Mutations in an antibody Fv against a Kosakonia nickel/cobalt transporter regulator

Our target was the nickel/cobalt transporter regulator from Kosakonia, represented by this sequence: MKILIFILITFAAGAAYADTYQQITTSNKPRTLVTGPDTFKNRLRYWFLMDDGNPSVYEVVEKNRKGEWVNVVHPDQNPVLIIKGNTLRIEHRDGNKLISMEQFARTTD

The starting antibody Fv was: VH: QVQLVQSGAEVKKPGASVKVSCKAFGYTFTMHPMHWVRQAPGQGLEWVGWILPLSGVTNYAQKFQGRVTMTRDTSISTAYMELSRLRSDDTAVYYCARRAGDESGFDIWGQGTMVTVSS VL: DIQMTQSPSSVSASVGDRVTIACRASESVDFILNWYQQRPGKAPQLLIYAADKLQSGVPSRFSGSGSGTDFTLTINSLQPEDFATYYCQQTFEWPVTFGGGTKLEIK

The two are predicted to dock like this:
């Protein structure tokens, strides 16, 4: 599914529809993560900005009872998103075991 | 080689402000978060906050919110921490430190800057 | 916030002894736990990261273990230069927090 859907979502002005997060804990090229609303109220879309500024293919996540955002297609697979205030953490898991993580800070006002 | 060099010791009166600098050498300044940690005499380590040098985004420990400002100048690879409305219990050594990666700790520390607040 | 509790607060030991220092987190930090050595008048130095990984240049007599909430730093043949204060630190969740420190004194 293509960049045009993402562009339409990001141009939906008025209320704050997208939050942008800058990676804060890597020594490599830090990534930019963007979240936006999904058509279902209990879900979010997220994607990365590529080096050329274009969005990646988006993922759809749903908040579980633990407050974790899990992929609606593959809820038992990584990654899992933890969003607390101005911070976002991506956890890569094998079952309940943490394998690795990435940390991001919100940059939108 | 890879190092962080901090500005010299400061003596301040209560109510004043202090600005400590931390210059990075030997690595790409914008690729790593910069943290500030303080240590009062004879006490443990206390995290003050961090800044992302690329974007300028900051995160401060709640205790310092409203009194601390962290900035940077990427053209000279230098981070700054300013603490205002100083009190005697702000007397401490202030360290800058680089975080190595997502799963690591602080691998490079500055030499520390003693800030003494006395009437 | 995740509280980090170290024990003991101080320990006195002889050269050649095996010393262990405990660190407990108030909630799970998985393996994102670091250990530092601080010699008097010096900045802290990273010893162990990710619970059990030895930082480059650190002697192999230092080791770390644990996951979740309970962690241990071990020095397996205490040397005179190991006189220092040791801190654990979690970097799993903001705000970053340190343990209260363990002062190691050589008899």
């Amino acid at each position: 599914m293509k960049i045009l859907i993402f562009i339409l979502i990001t141009f939906a002005a008025g209320a704050a529809y997208a939050d942008t997060y800058q990676q804060i804990t890597t020594s490599n090229k830090p990534r930019t993560l963007v979240t936006g609303p999904d058509t279902f109220k209990n879900r979010l879309r997220y994607w990365f900005l590529m080096d050329d500024g274009n969005p990646s293919v988006y993922e759809v996540v749903e908040k579980n009872r633990k407050g974790e955002w899990v992929n609606v297609v593959h809820p038992d697979q990584n990654p899992v998103l933890i969003i607390k205030g101005n911070t976002l953490r991506i956890e890569h898991r094998d079952g309940n075991k943490l394998i690795s993580m990435e940390q991001f800070a919100r940059t939108t006002d | 080689q890879v190092q962080l060099v901090q500005s010299g010791a400061e003596v301040k009166k209560p109510g004043a402000s202090v600005k400590v600098s931390c210059k990075a050498f030997g690595y790409t300044f914008t690729m790593h978060p910069m943290h500030w940690v303080r240590q009062a005499p004879g006490q443990g380590l206390e995290w003050v906050g961090w800044i992302l040098p690329l974007s300028g985004v900051t995160n401060y420990a709640q205790k310092f919110q409203g009194r601390v400002t962290m900035t940077r100048d990427t053209s000279i690879s230098t981070a700054y921490m300013e603490l205002s409305r100083l009190r005697s219990d702000d007397t401490a050594v202030y360290y800058c430190a680089r975080r190595a990666g997502d799963e690591s700790g602080f691998d490079i520390w500055g030499q520390g800057t003693m800030v003494t607040v006395s009437s | 916030d995740i509280q980090m509790t170290q024990s003991p607060s101080s320990v006195s030991a002889s050269v050649g002894d095996r010393v262990t220092i405990a660190c407990r987190a108030s909630e799970s930090v998985d393996f994102i736990l670091n250990w530092y050595q601080q010699r008097p008048g010096k900045a802290p130095q990273l010893l162990i990261y990710a619970a059990d990984k030895l930082q480059s240049g650190v002697p192999s007599r230092f080791s770390g273990s644990g996951s979740g909430t309970d962690f241990t730093l071990t020095i397996n043949s205490l040397q005179p230069e190991d006189f220092a204060t040791y801190y654990c630190q979690q970097t799993f969740e903001w705000p970053v927090t340190f343990g209260g420190g363990t002062k190691l004194e050589i008899k």

The structures and binding effects that follow were all predicted by a model, and none was measured in an experiment.

We begin with H:Trp50→Glu, where H: and L: mark the antibody's heavy and light chains, each numbered sequentially, and target residues carry no prefix. The tryptophan, in CDR-H2, lay against the target's Ile24 and Ala105. With this mutation, the antibody was predicted to grip far more loosely than the starting design, which remained the reference. The mutant could not be placed reliably on the target. Presumably a charged carboxylate was a poor substitute for a broad ring covering nonpolar side chains.

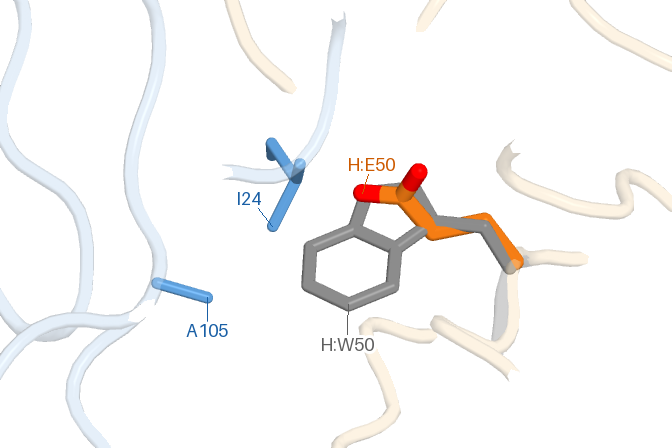
H:Trp50→Glu laid onto the reference pose, with the old side chain in gray, the new one in orange, and target Ile24 and Ala105 in blue. Dashes in these pictures mark polar contacts in a single prediction; the description keeps to bonds found in a majority of the models.

Next came H:Asp102→Thr in CDR-H3. The aspartate touched Thr25 and Glu102, and hydrogen-bonded to Thr25 and the backbone of Thr26. The mutation made the antibody a far less potent binder in the prediction. No trustworthy pose emerged, leaving it unclear whether the lost charge or threonine's branched shape was responsible.

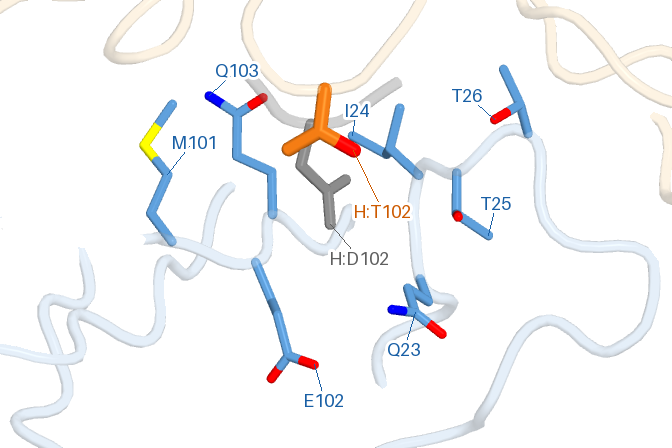
H:Asp102→Thr with target Thr25, Thr26, Glu102 and Gln103.

In CDR-H1, H:Pro33→Trp replaced a proline nestled against Ile24 and Thr25. The computed verdict was a much poorer binder than the reference. Again there was no dependable pose, but the largest of the side chains probably had no room so close to the target.

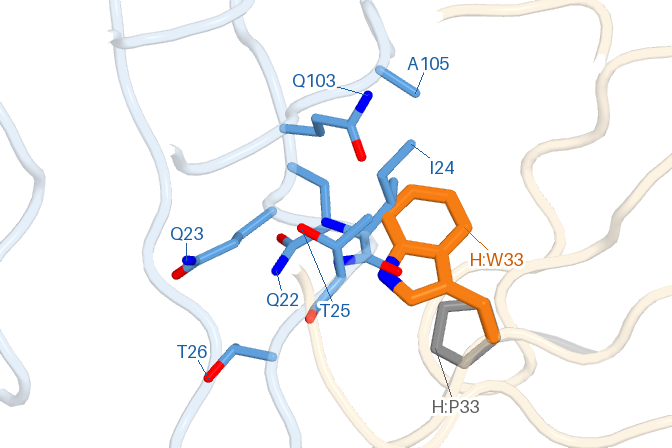
H:Pro33→Trp laid onto the reference pose, near target Ile24 and Thr25.

In the same loop, H:Met31→Tyr changed a methionine that touched only Asn28. The mutant was predicted to bind more strongly, and it became the reference. Tyrosine kept Asn28 and reached Lys29 and Pro30, while H:Asp102 gained contact with Gln103. The flat ring likely gave this target loop more surface to rest on, and aromatic rings often pair well with proline.

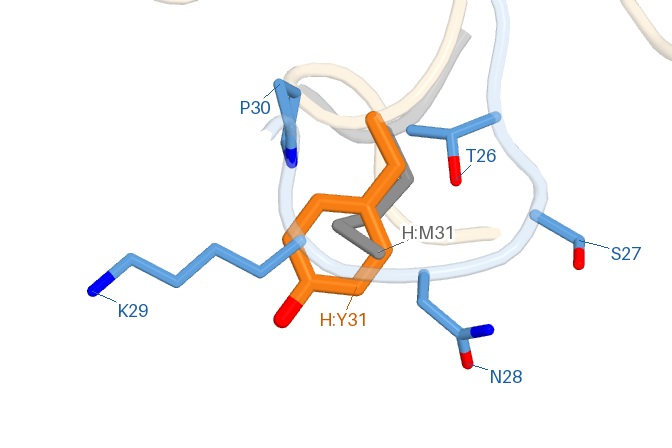
H:Met31→Tyr beside target Asn28, Lys29 and Pro30.

Over in CDR-L3, L:Trp94→Phe altered a residue lying against Ile24, Thr87 and Gln103. This mutation was predicted to improve binding and was carried forward. Phenylalanine touched the same residues, so the contacts alone did not explain the gain. Perhaps the smaller ring fitted the space more comfortably.

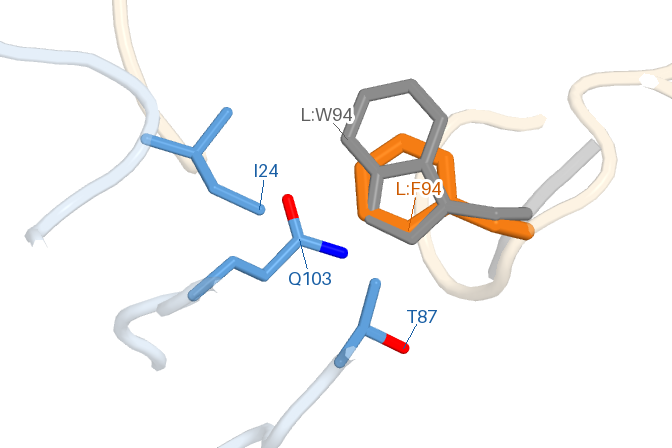
L:Trp94→Phe among target Ile24, Thr87 and Gln103.

H:Pro33→Ala brought us back to the proline beside Ile24 and Thr25. Once alanine was in place, the modelled grip was tighter than the reference's, and this mutation was kept as well. Alanine still touched Ile24, and their backbones now shared a hydrogen bond. Proline lacks an amide hydrogen, so alanine plausibly helped by supplying one without tryptophan's bulk.

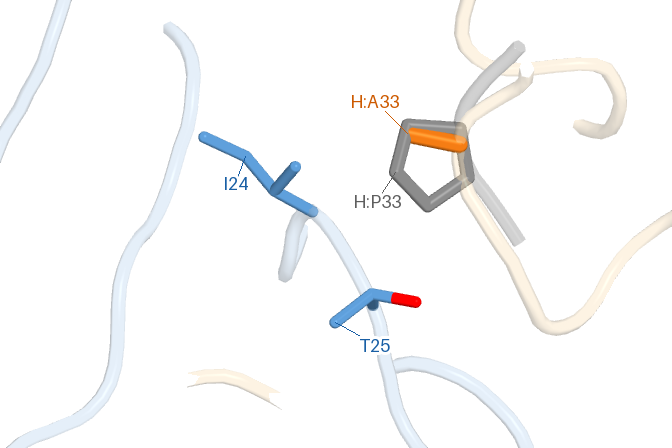
H:Pro33→Ala with target Ile24 and Thr25.

The reference now carried H:Tyr31, H:Ala33 and L:Phe94. On it, H:Val57→His changed a CDR-H2 valine that leaned on Thr107. Predicted binding was neither more nor less potent, and valine stayed. Histidine kept the contact and added a hydrogen bond to the Thr107 backbone, which may only have repaid the cost of displacing water.

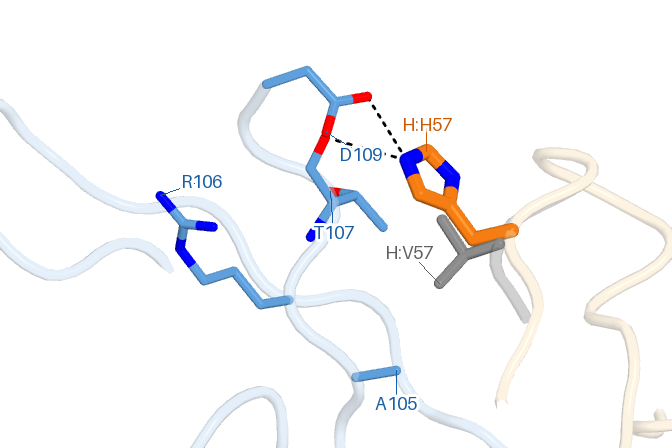
H:Val57→His near target Ala105, Arg106 and Thr107.

Now consider H:Asp102→Ser. In the current reference, the aspartate lay against Glu102 and Gln103 and hydrogen-bonded to the Gln103 backbone. The mutant was computed to be on par with the reference and was not adopted. Serine bonded to the Thr25 backbone instead, suggesting that the charge was dispensable. Threonine's trouble may therefore have been its branching, although it was tried in an earlier background.

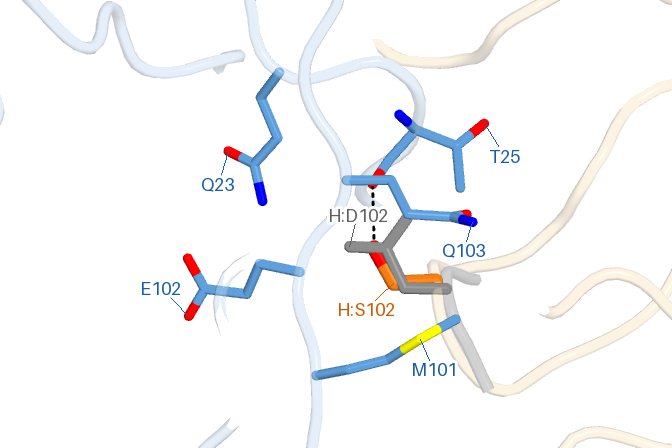
H:Asp102→Ser with target Thr25, Glu102 and Gln103.

H:Ser55→Asp replaced a CDR-H2 serine that hydrogen-bonded to Gln22. So mutated, the antibody was predicted to bind far less strongly. The aspartate met Lys84 and formed a salt bridge with Arg89, but the Gln22 bond was gone, H:Leu54 left Pro30, and L:Glu93 lost its packing against Lys84. Such different partners suggested a shifted pose, with a cost that the new salt bridge could not cover.

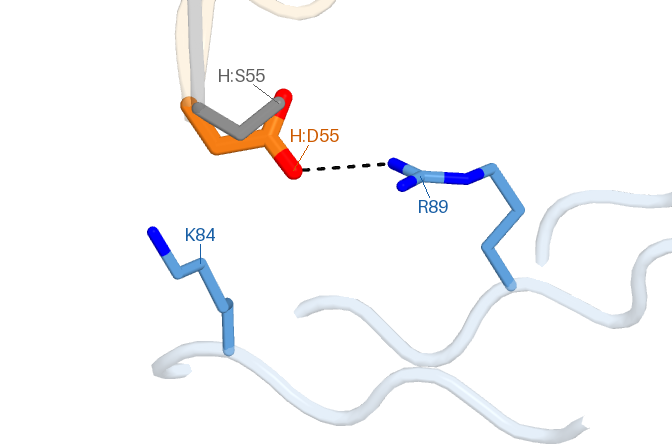
H:Ser55→Asp with target Lys84 and Arg89, the reference laid onto the mutant's pose.

L:Glu93→Lys reversed the charge of a CDR-L3 glutamate that formed salt bridges with Lys84 and Arg89. This was predicted to weaken binding severely. No convincing arrangement of the complex was found. Most likely, a lysine facing positive side chains turned attraction into repulsion.

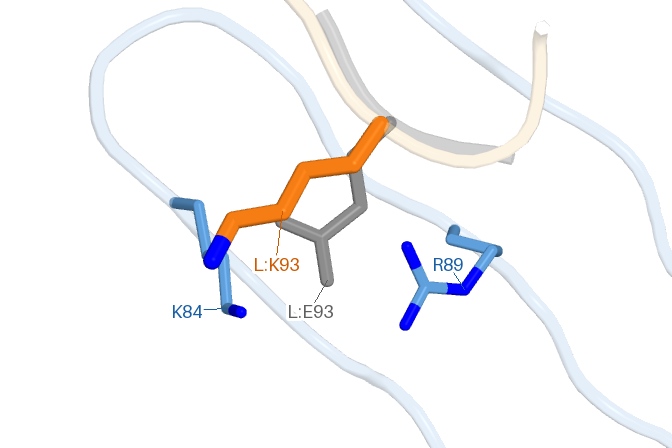
L:Glu93→Lys laid onto the reference pose, with target Lys84 and Arg89.

Back in CDR-H1, H:His32→Tyr replaced a histidine hydrogen-bonded to Thr25. The mutant was expected to hold the target about as tightly as the reference, so histidine remained. Tyrosine rested against Thr26 and Ser27, apparently trading a hydrogen bond for packing of similar worth.

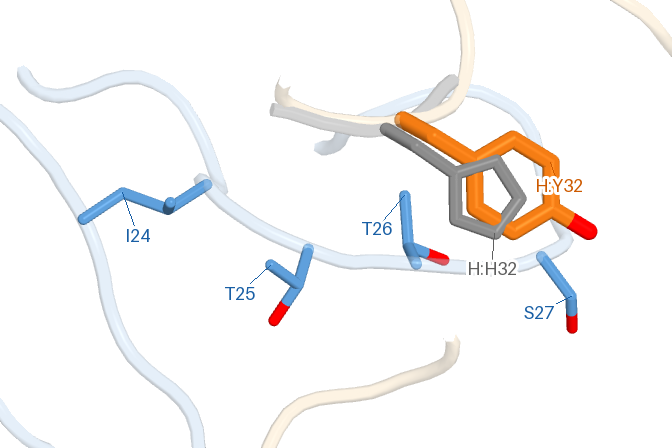
H:His32→Tyr beside target Thr25, Thr26 and Ser27.

H:Asp102→His revisited the aspartate next to Glu102 and Gln103. It left the antibody about equally potent in predicted binding, and the reference stood. Histidine spread across Gln23, Thr25, Met101, Glu102 and Gln103 and bonded to the backbones of Thr25 and Gln103, while H:His32 gained a bond to the Thr26 backbone. The expense of burying polar groups may have offset the wider contact.

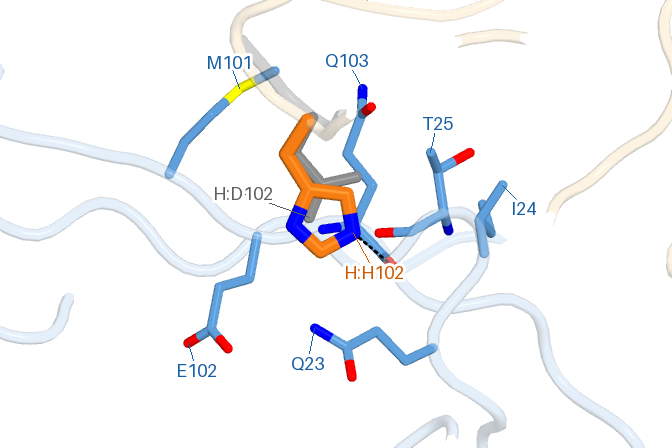
H:Asp102→His among target Gln23, Thr25, Met101, Glu102 and Gln103.

H:Leu52→Phe enlarged a CDR-H2 residue seated against Gln22 and Ile24. The prediction was a poorer binder than the reference. The ring additionally reached Gln23 and Pro30, H:His32 met Ser27, and H:Asp102 gained hydrogen bonds to Thr25. However, H:Leu54 and H:Ser55 lost their hold on Gln22, and H:Tyr31 lost its backbone bond to Thr26. The extra bulk seemed to unseat its neighbours.

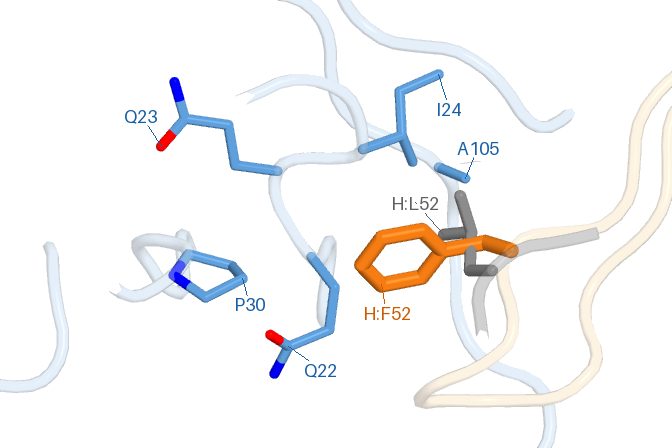
H:Leu52→Phe with target Gln22, Gln23, Ile24 and Pro30.

In CDR-L1, L:Asp30→Asn removed the charge from a residue touching Leu98. Binding was expected to stay much as it was, and aspartate was retained. Asparagine made the same contact, so the charge itself probably mattered little here.

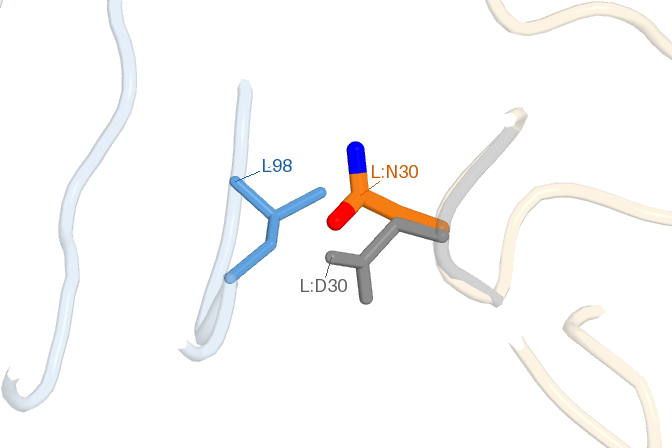
L:Asp30→Asn beside target Leu98.

L:Asp30→Leu then offered Leu98 a hydrophobic neighbour in place of that aspartate. With this mutation, the antibody was predicted to bind less strongly. Leucine still touched Leu98, but the backbone of L:Phe92 lost its hydrogen bond to Arg89. Taken with asparagine, this suggested that a compact polar residue better preserved the local arrangement.

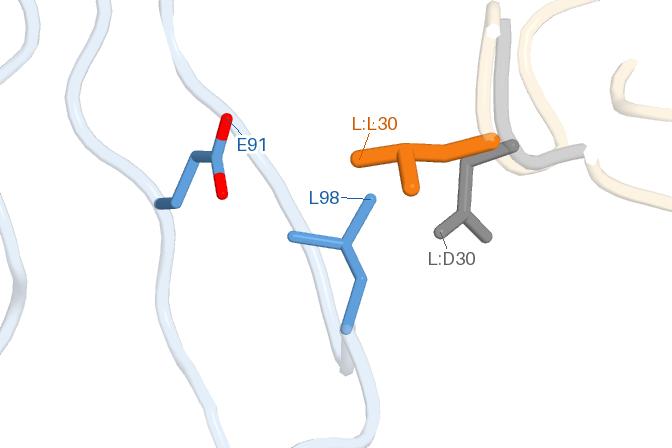
L:Asp30→Leu with target Glu91 and Leu98.

H:Tyr31→Asp replaced the tyrosine that covered Asn28, Lys29 and Pro30 and shared a backbone hydrogen bond with Thr26. The modelled grip was looser than the reference's, so tyrosine stayed. Aspartate only grazed the stretch from Thr25 to Asn28, and H:Leu54 lost Pro30. New links appeared from H:Asn59 to Asn86, L:Asp30 to Arg93 and the L:Phe94 backbone to Lys84, but they apparently could not make up for uncovering the loop.

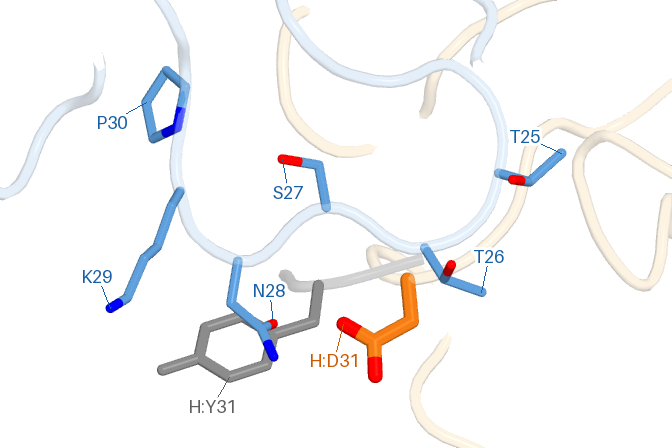
H:Tyr31→Asp along the target loop from Thr25 to Pro30.

The best design overall thus combined H:Met31→Tyr, H:Pro33→Ala and L:Trp94→Phe. It was predicted to bind far better than the start, with moderate confidence in its modelled interface. Its sequence was: VH: QVQLVQSGAEVKKPGASVKVSCKAFGYTFTYHAMHWVRQAPGQGLEWVGWILPLSGVTNYAQKFQGRVTMTRDTSISTAYMELSRLRSDDTAVYYCARRAGDESGFDIWGQGTMVTVSS VL: DIQMTQSPSSVSASVGDRVTIACRASESVDFILNWYQQRPGKAPQLLIYAADKLQSGVPSRFSGSGSGTDFTLTINSLQPEDFATYYCQQTFEFPVTFGGGTKLEIK

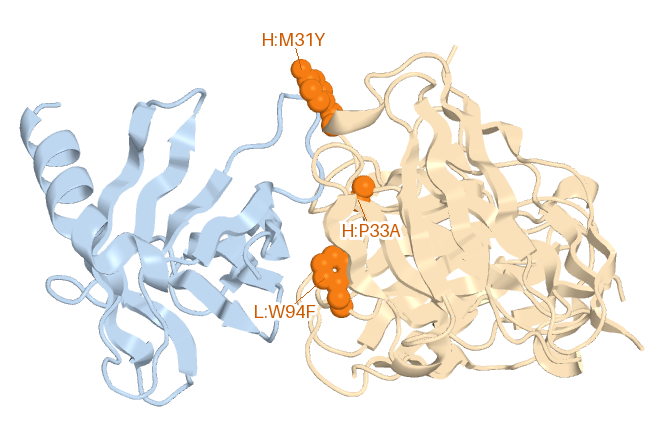
The final complex, with the target in pale blue, the antibody in pale orange, and side chains that differ from the start as orange spheres.

So what did this target want? The predictions favored nonpolar side chains fitted around Ile24: a broad ring at H:Trp50, a modest one at L:Phe94, leucine at H:Leu52, and a small residue with a free backbone amide at H:Ala33. They also favored an aromatic H:Tyr31 across the loop from Asn28 to Pro30, a small neutral H:Ser55 bonding to Gln22, and an acidic L:Glu93 facing Lys84 and Arg89. Further contacts, never varied, included H:Arg99 with Gln103 and the hydrophobic L:Phe31, L:Ile32 and L:Phe92 over Leu98, Ile99 and Met101.

The predictions tolerated serine or histidine at H:Asp102, tyrosine at H:His32, histidine at H:Val57 and asparagine at L:Asp30. They argued against extra bulk at H:Ala33 or H:Leu52, acids at H:Tyr31, H:Trp50 or H:Ser55, a positive charge at L:Glu93, threonine at H:Asp102 and leucine at L:Asp30. Above all, they favored mutations that fitted in without costing the neighbouring residues their contacts.